Scientist: The target is the 10 kDa anti-sigma factor from Gelderlandvirus: MTKFEVAREVVTIASLLIKFGRDDIVDKRDNFIAFINETMSGDKNWKRLNQSNFRKIISDLTVEEKGMLVEEFNEGFEDVYRHLTMHTNK

The starting nanobody, numbered sequentially, is: QVQLVESGGGLVQPGGSLRLSCAASGFTFSSAWMTWVRQAPGKGPEWIAVITNKGYILRTDSTKGRFTISRDNAKNTLYLQMTSLKPEDTALYYCAKVILGKGGKIYRGPGTQVTVSS

Modelled complex:
């Protein structure tokens, strides 16, 4: 999977958790990373996430890639992105 | 090819119960996230509940405690148990496979009609 494809999966899972009121899972990065790795464990193309590569995947999103995610997730992407970067903004 | 066929809908009085079933084929059911989505006349689609491949359940507050999503991976079947039905639950109910990494897009079946009326 490309780095962007991984980011899209992360955003998809986060958006669904937030949609159903489980932003508590998204907001604790260790819990969120564990949740994603467990959910994706059946996909042989999935490489296990950790704190380091998770940050890199999110921080390396280009303006064009963010634009593609805005198109896919509409107004919801900005909220999701805020949750995913909240830890680093301190 | 993905195929999803819903059944179990019908006409029921307020306070009644129904169990919806969805027969799935054409994909590895046990690896998929599955959802029930309903659409009432003149309204947009509403995601009711999601069940992950690991059995974790996400559900809306509006139907919390009344609707229970479940899956039987041995039978490739998704279920929605509905209780305490209200007229506002009247809708076409779709079984759907969630396409992870495609912005939450779904493959859905034709749906089964649920009508709650006295």
């Amino acid at each position: 999977m490309t780095k962007f494809e991984v980011a899209r999966e992360v955003v998809t899972i986060a958006s669904l958790l937030i949609k159903f009121g489980r932003d508590d899972i998204v907001d604790k990065r260790d819990n969120f990373i564990a949740f994603i790795n467990e959910t994706m464990s059946g996909d042989k193309n999935w490489k296990r996430l950790n704190q380091s590569n998770f940050r890199k995947i999110i921080s390396d999103l280009t303006v064009e890639e963010k634009g593609m995610l805005v198109e896919e997730f509409n107004e919801g992407f900005e909220d999701v992105y805020r949750h995913l970067t909240m830890h680093t903004n301190k | 090819q993905v195929q999803l066929v819903e059944s179990g809908g019908g006409l029921v009085q307020p306070g009644g119960s129904l169990r919806l079933s969805c027969a799935a084929s054409g994909f590895t059911f046990s690896s998929a996230w599955m959802t029930w989505v309903r659409q009432a006349p003149g309204k947009g689609p509403e995601w009711i509940a999601v069940i992950t491949n690991k059995g974790y359940i996400l559900r809306t507050d509006s139907t919390k405690g009344r609707f229970t999503i479940s899956r039987d991976n041995a039978k490739n079947t998704l279920y929605l148990q509905m209780t305490s039905l209200k007229p506002e639950d009247t809708a076409l109910y779709y079984c759907a496979k969630v396409i992870l990494g495609k912005g939450g897009k779904i493959y859905r079946g034709p749906g089964t009609q649920v009508t709650v009326s006295s």

Colleague: All structures and outcomes here come from computation, not from experiment.

Scientist: What does asparagine in place of Gly101 do in the binder's CDR3?

Colleague: Predicted binding is improved, making this design the current lead. Glycine has backbone hydrogen bonds to target Arg8, Glu9 and Thr12. Asparagine keeps only the first, while binder Leu100 gains one to Thr12. That exchange doesn't clearly explain the gain.

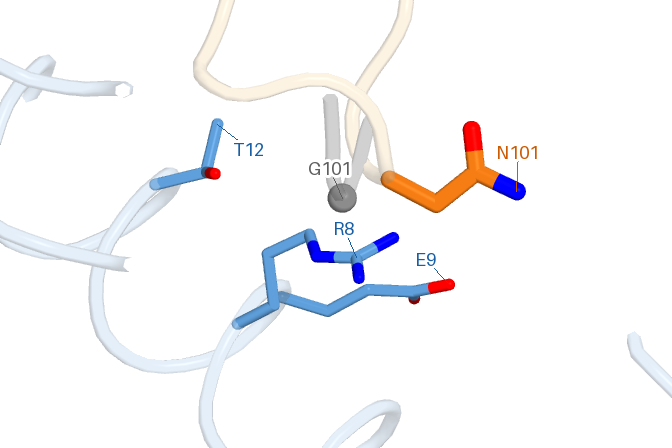
Asparagine (orange) in place of Gly101 (gray), with target Arg8, Glu9 and Thr12 (blue). The close-ups each come from a single predicted structure, whose polar contacts are dashed; the text counts only contacts that most of the models share.

Scientist: And glutamate in place of Tyr56, in CDR2?

Colleague: The predicted effect is negative, so tyrosine stays. Its hydrogen bond to target Arg22 becomes a salt bridge, and binder Asn101 adds a backbone bond to target Glu9. Both side chains touch target Phe35, though the ring may fit better in this setting.

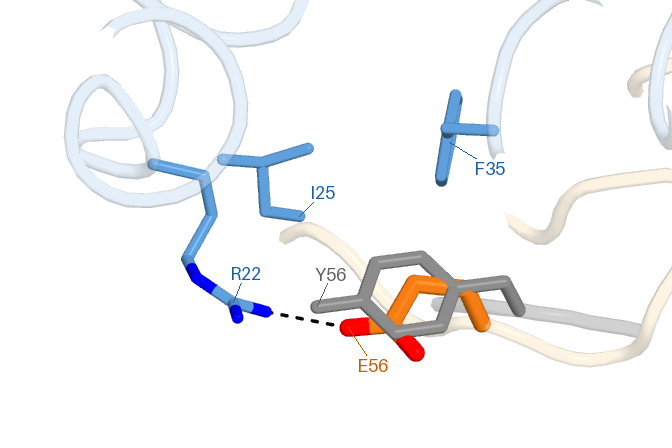
Glutamate in place of Tyr56, with target Arg22, Ile25 and Phe35.

Scientist: What about valine in place of Lys54 in CDR2, with glycine in place of Asn101?

Colleague: Predicted binding is reduced. Lysine's hydrogen bond to target Ser41 gives way to valine resting against Glu38. Glycine regains a backbone bond to target Glu9, but binder Leu100 loses its bond to Thr12. The reversion probably contributes, since it undoes the earlier gain.

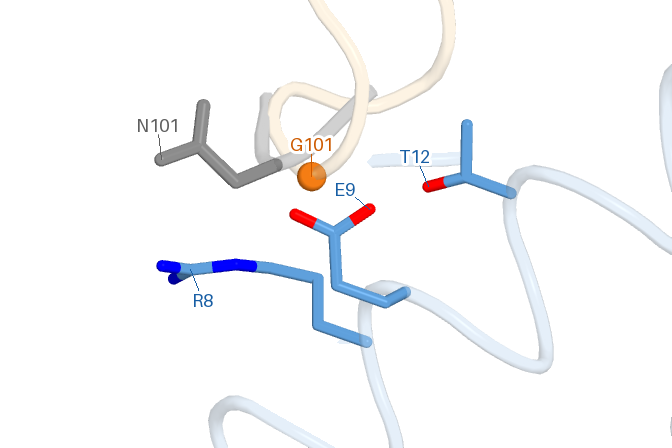
Glycine in place of Asn101, with target Arg8, Glu9 and Thr12.

Scientist: Arginine in place of Lys54?

Colleague: The predicted effect is strongly negative. Arginine trades the bond to target Ser41 for packing and a salt bridge with Glu38, and binder Leu100 loses its bond to target Thr12. These contacts don't account for so large a drop.

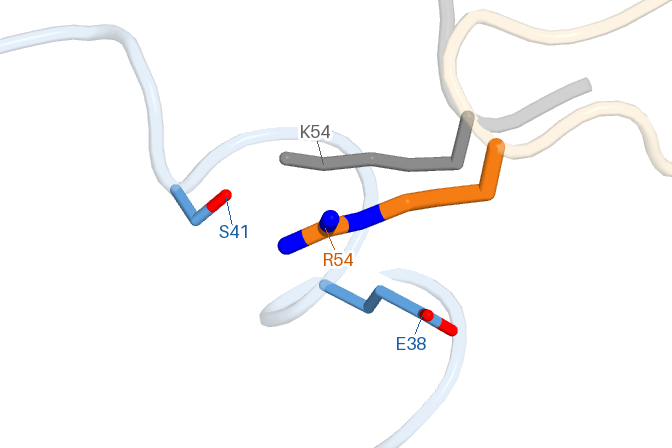
Arginine in place of Lys54, with target Glu38 and Ser41.

Scientist: How does glutamine in place of Asn101 fare?

Colleague: Predicted binding is essentially unchanged, and asparagine stays. The longer amide keeps the backbone bond to target Arg8. Binder Leu100 again loses its bond to target Thr12, suggesting that this bond isn't decisive.

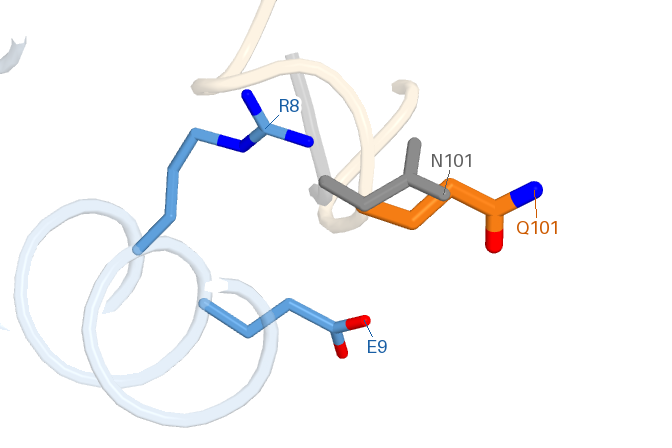
Glutamine in place of Asn101, with target Arg8 and Glu9.

Scientist: Next door, threonine in place of Leu100?

Colleague: That sharply reduces predicted binding. Leucine lies against target Thr12 as well as bonding through the backbone. Threonine may be too short or polar to substitute, but this design has no reliable modelled arrangement to confirm that.

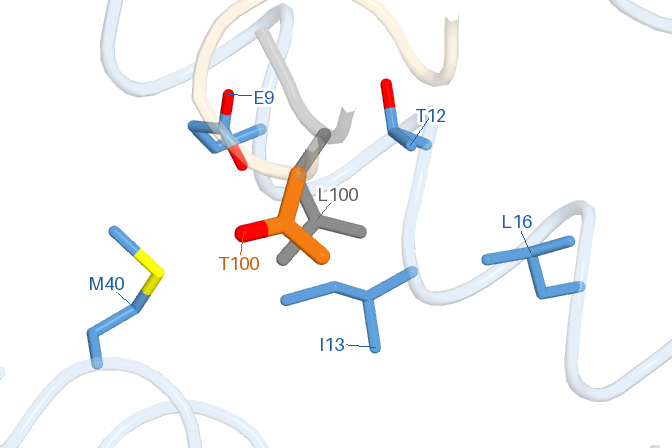
Threonine in place of Leu100, with target Glu9, Thr12, Ile13 and Leu16.

Scientist: Proline in place of Tyr56, plus isoleucine in place of Val98 in CDR3?

Colleague: The predicted effect is strongly negative. In the current lead, tyrosine engages target Arg22 and Phe35, while valine grazes Leu16. The new contacts are uncertain. Proline lacks tyrosine's hydroxyl and could distort the loop, but neither mutation is isolated.

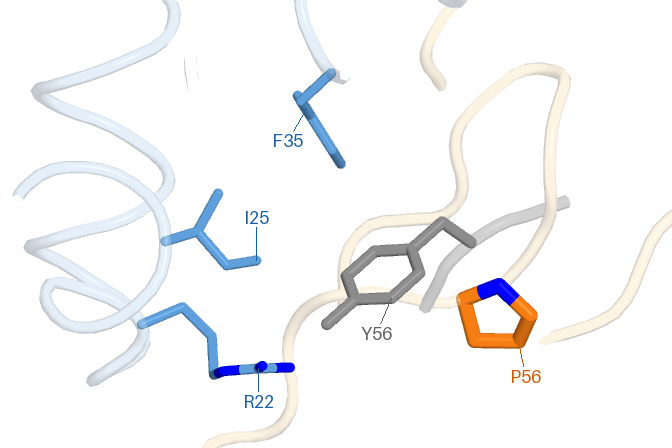
Proline in place of Tyr56, overlaid on the earlier design's pose, with target Arg22, Ile25 and Phe35.

Scientist: What of asparagine in place of Lys54 and histidine in place of Leu100?

Colleague: Together they reduce predicted binding. Asparagine loses the bond to target Ser41 and only brushes Glu38 and Thr39. Histidine packs and hydrogen-bonds with target Glu9, whereas leucine does so with Thr12. Either shift could be responsible.

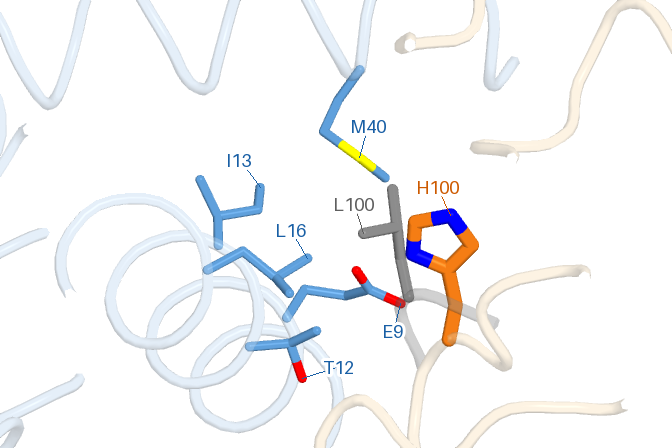
Histidine in place of Leu100, with target Glu9, Thr12, Ile13 and Leu16.

Scientist: Further along CDR3, valine in place of Gly103 and histidine in place of Lys105?

Colleague: Predicted binding is greatly reduced. Valine presses against target Thr12 and Phe73, which glycine hardly reaches, while histidine loses lysine's faint contact with Glu72. Losing glycine's flexibility or lysine's charge may outweigh the added packing.

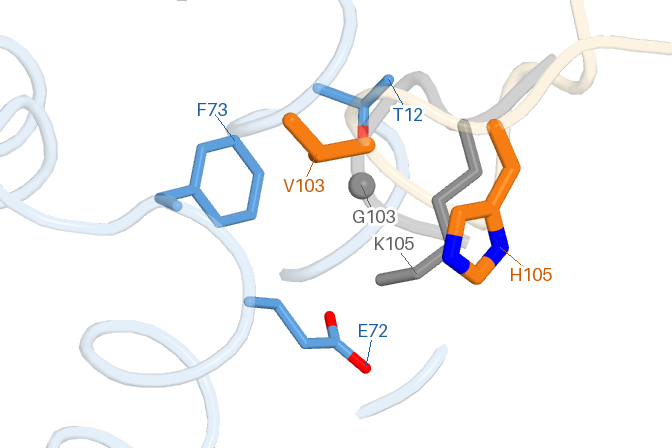
Valine in place of Gly103 and histidine in place of Lys105, with target Thr12, Glu72 and Phe73.

Scientist: Glutamine in place of Asn53 in CDR2, with leucine in place of Gly104 in CDR3?

Colleague: The pair has a large negative predicted effect. Asparagine hydrogen-bonds to the backbone of target Thr39, and glycine skims Thr12. Larger side chains might not fit, though the mutant can't be placed with confidence.

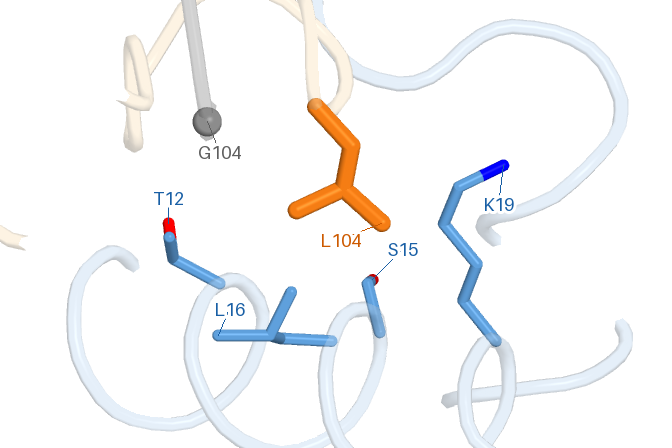
Leucine in place of Gly104, with target Thr12, Ser15, Leu16 and Lys19.

Scientist: And serine in place of Tyr56?

Colleague: Predicted binding is much reduced. Tyrosine's contacts with target Arg22 and Phe35 disappear, and nothing lasting replaces them. Serine also has a hydroxyl, but apparently lacks the reach.

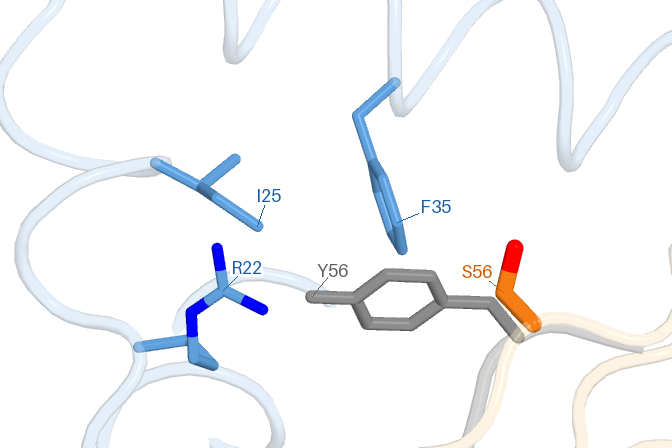
Serine in place of Tyr56, with target Arg22, Ile25 and Phe35.

Scientist: What about phenylalanine in place of Lys54, with isoleucine in place of Val98?

Colleague: The predicted effect is positive, and both enter the current lead. Phenylalanine gives up the bond to target Ser41 to lie against Phe35, Glu38 and Thr39. Isoleucine, one carbon larger than valine, turns a glancing contact with target Leu16 into packing.

Elsewhere, binder Trp33 gains a hydrogen bond to target Thr39, binder Thr52 meets target Phe35, and binder Asn53 bonds to the backbone of target Glu38. Fuller nonpolar coverage of this helical surface plausibly helps, but neither mutation can take sole credit.

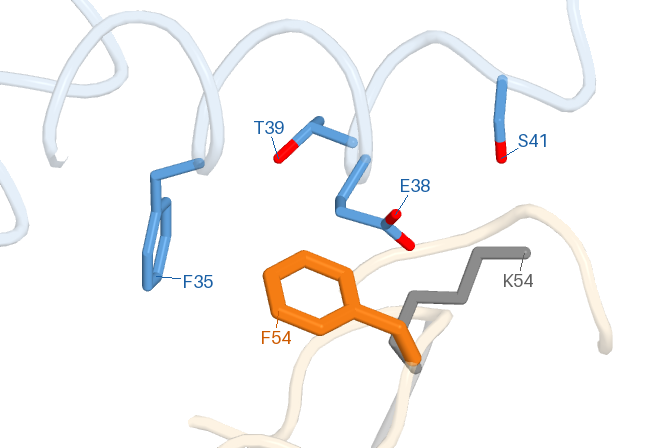
Phenylalanine in place of Lys54, with target Phe35, Glu38, Thr39 and Ser41.

Scientist: Then aspartate in place of Ile98?

Colleague: Predicted binding is sharply reduced. Aspartate leaves target Leu16, which binder Ile99 now touches. Binder Trp33 and Asn101 lose their bonds to target Thr39 and Arg8, respectively, and binder Thr52 leaves target Phe35. A charge probably suits this nonpolar spot poorly and unsettles the wider interface.

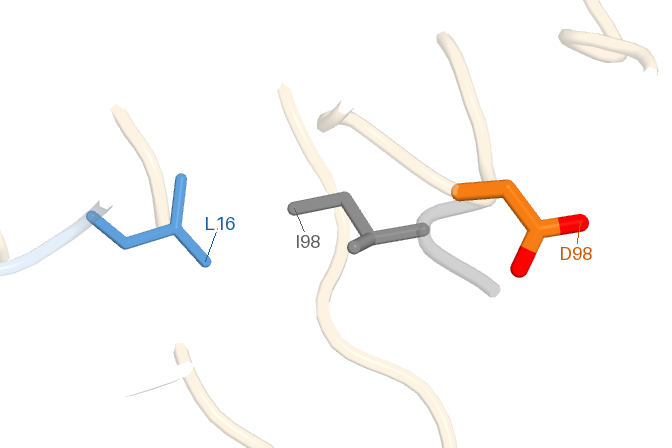
Aspartate in place of Ile98, with target Leu16.

Scientist: Within CDR2, phenylalanine in place of Tyr56 and arginine in place of Leu58?

Colleague: The predicted effect is strongly negative. No dependable binding arrangement emerges, so explanations are tentative. Phenylalanine lacks the hydroxyl for bonding to target Arg22. Leucine sits against target Leu17, Phe20 and Arg22, where arginine would bring positive charge to a greasy patch beside another positive charge.

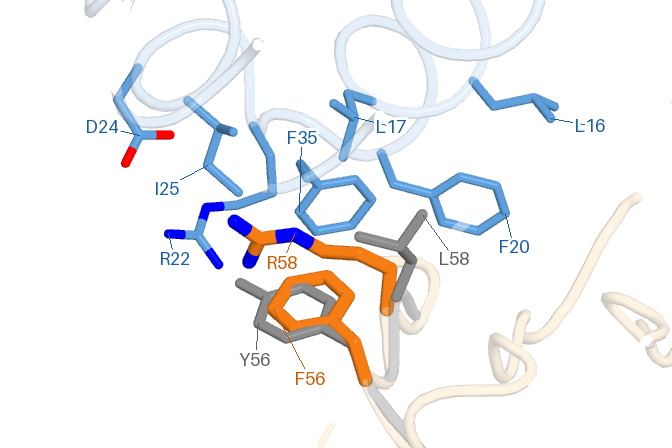
Phenylalanine in place of Tyr56 and arginine in place of Leu58, overlaid on the earlier design's pose, with target Leu17, Phe20, Arg22 and Phe35.

Scientist: Tyrosine in place of Leu100?

Colleague: This reduces predicted binding. In the current lead, leucine lightly touches target Glu9, Thr12, Ile13, Leu16 and Thr39. Tyrosine settles against Glu9 alone, so a ring may fit this space less well.

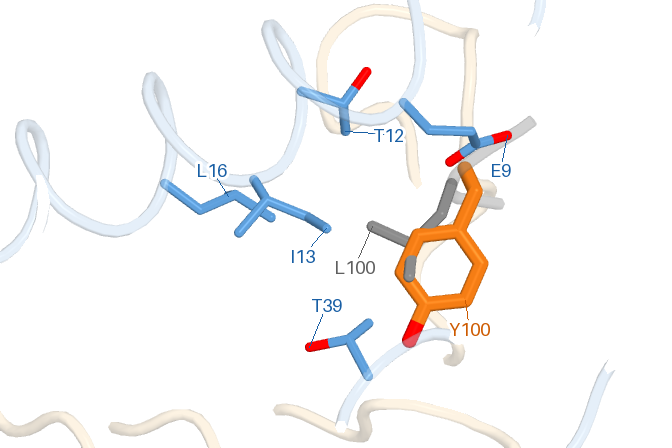
Tyrosine in place of Leu100, with target Glu9, Thr12, Ile13, Leu16 and Thr39.

Scientist: How about isoleucine in place of Val50 in CDR2, with glutamate in place of Tyr56?

Colleague: Predicted binding is improved, and this becomes the current lead. Isoleucine keeps valine's contact with target Phe20 and adds Leu16. Glutamate forms a salt bridge with target Arg22 and retains Phe35, though not Ile25. Binder Leu58 loses contact with Arg22, and binder Gly103 loses a backbone bond to target Glu72.

Glutamate alone is unfavorable in the earlier design, so the extra packing or the changed background may make the difference.

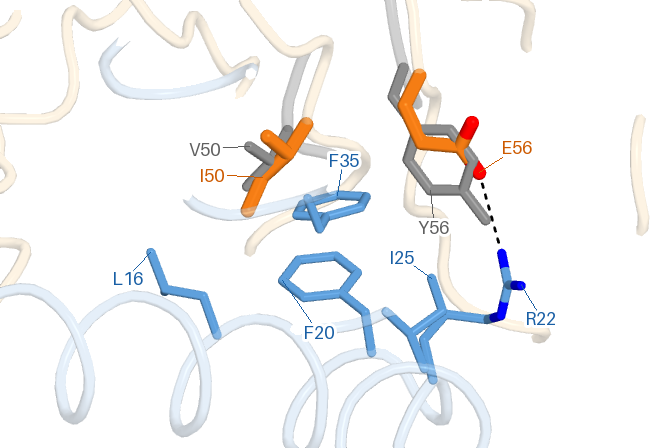
Isoleucine in place of Val50 and glutamate in place of Tyr56, with target Leu16, Phe20, Arg22 and Phe35.

Scientist: And glutamine in place of Arg59, also in CDR2?

Colleague: The predicted effect is about neutral, so arginine stays. Both only graze target Phe20, which suggests a peripheral position.

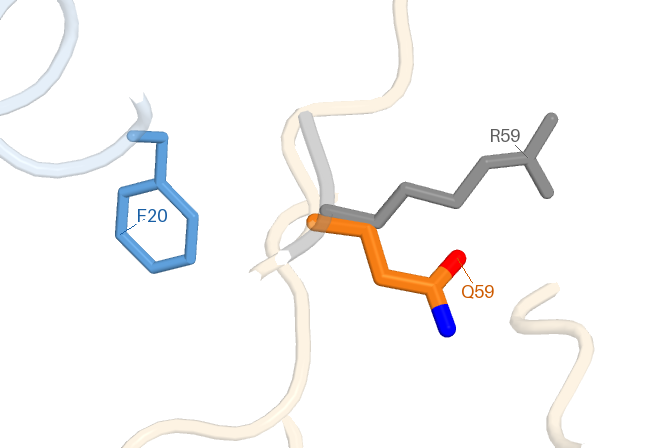
Glutamine in place of Arg59, with target Phe20.

Scientist: Which design comes out best overall?

Colleague: The one carrying Ile50, Phe54, Glu56, Ile98 and Asn101, with a confidently modelled interface and predicted binding far better than at the start: QVQLVESGGGLVQPGGSLRLSCAASGFTFSSAWMTWVRQAPGKGPEWIAIITNFGEILRTDSTKGRFTISRDNAKNTLYLQMTSLKPEDTALYYCAKIILNKGGKIYRGPGTQVTVSS

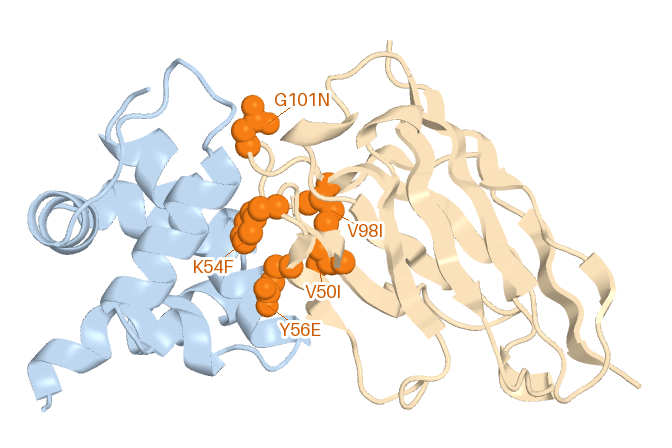
The final complex, with the target pale blue, the binder pale orange and side chains that differ from the start as orange spheres.

Scientist: So what does this target want from a binder?

Colleague: The predictions favor aromatic and aliphatic coverage of its helices. Binder Trp33 covers target Ile13, Leu16, Phe35 and Thr39, while binder Trp47, Ile50, Leu58 and Thr60 gather around target Phe20. Binder Phe54 and Ile98, favored as a pair, extend that packing onto target Phe35 and Leu16.

Polar contacts complete the interface: binder Asn53 bonds to the target's backbone, and position 56 needs to reach target Arg22, with tyrosine or glutamate depending on context. In CDR3, the predictions prefer leucine at 100 and an amide at 101.

They disfavor serine at 56, aspartate at 98 and arginine at 54, despite its salt bridge. Proline at 56, arginine at 58 and bulk at glycines 103 and 104 also look risky, though that evidence comes only from paired mutations.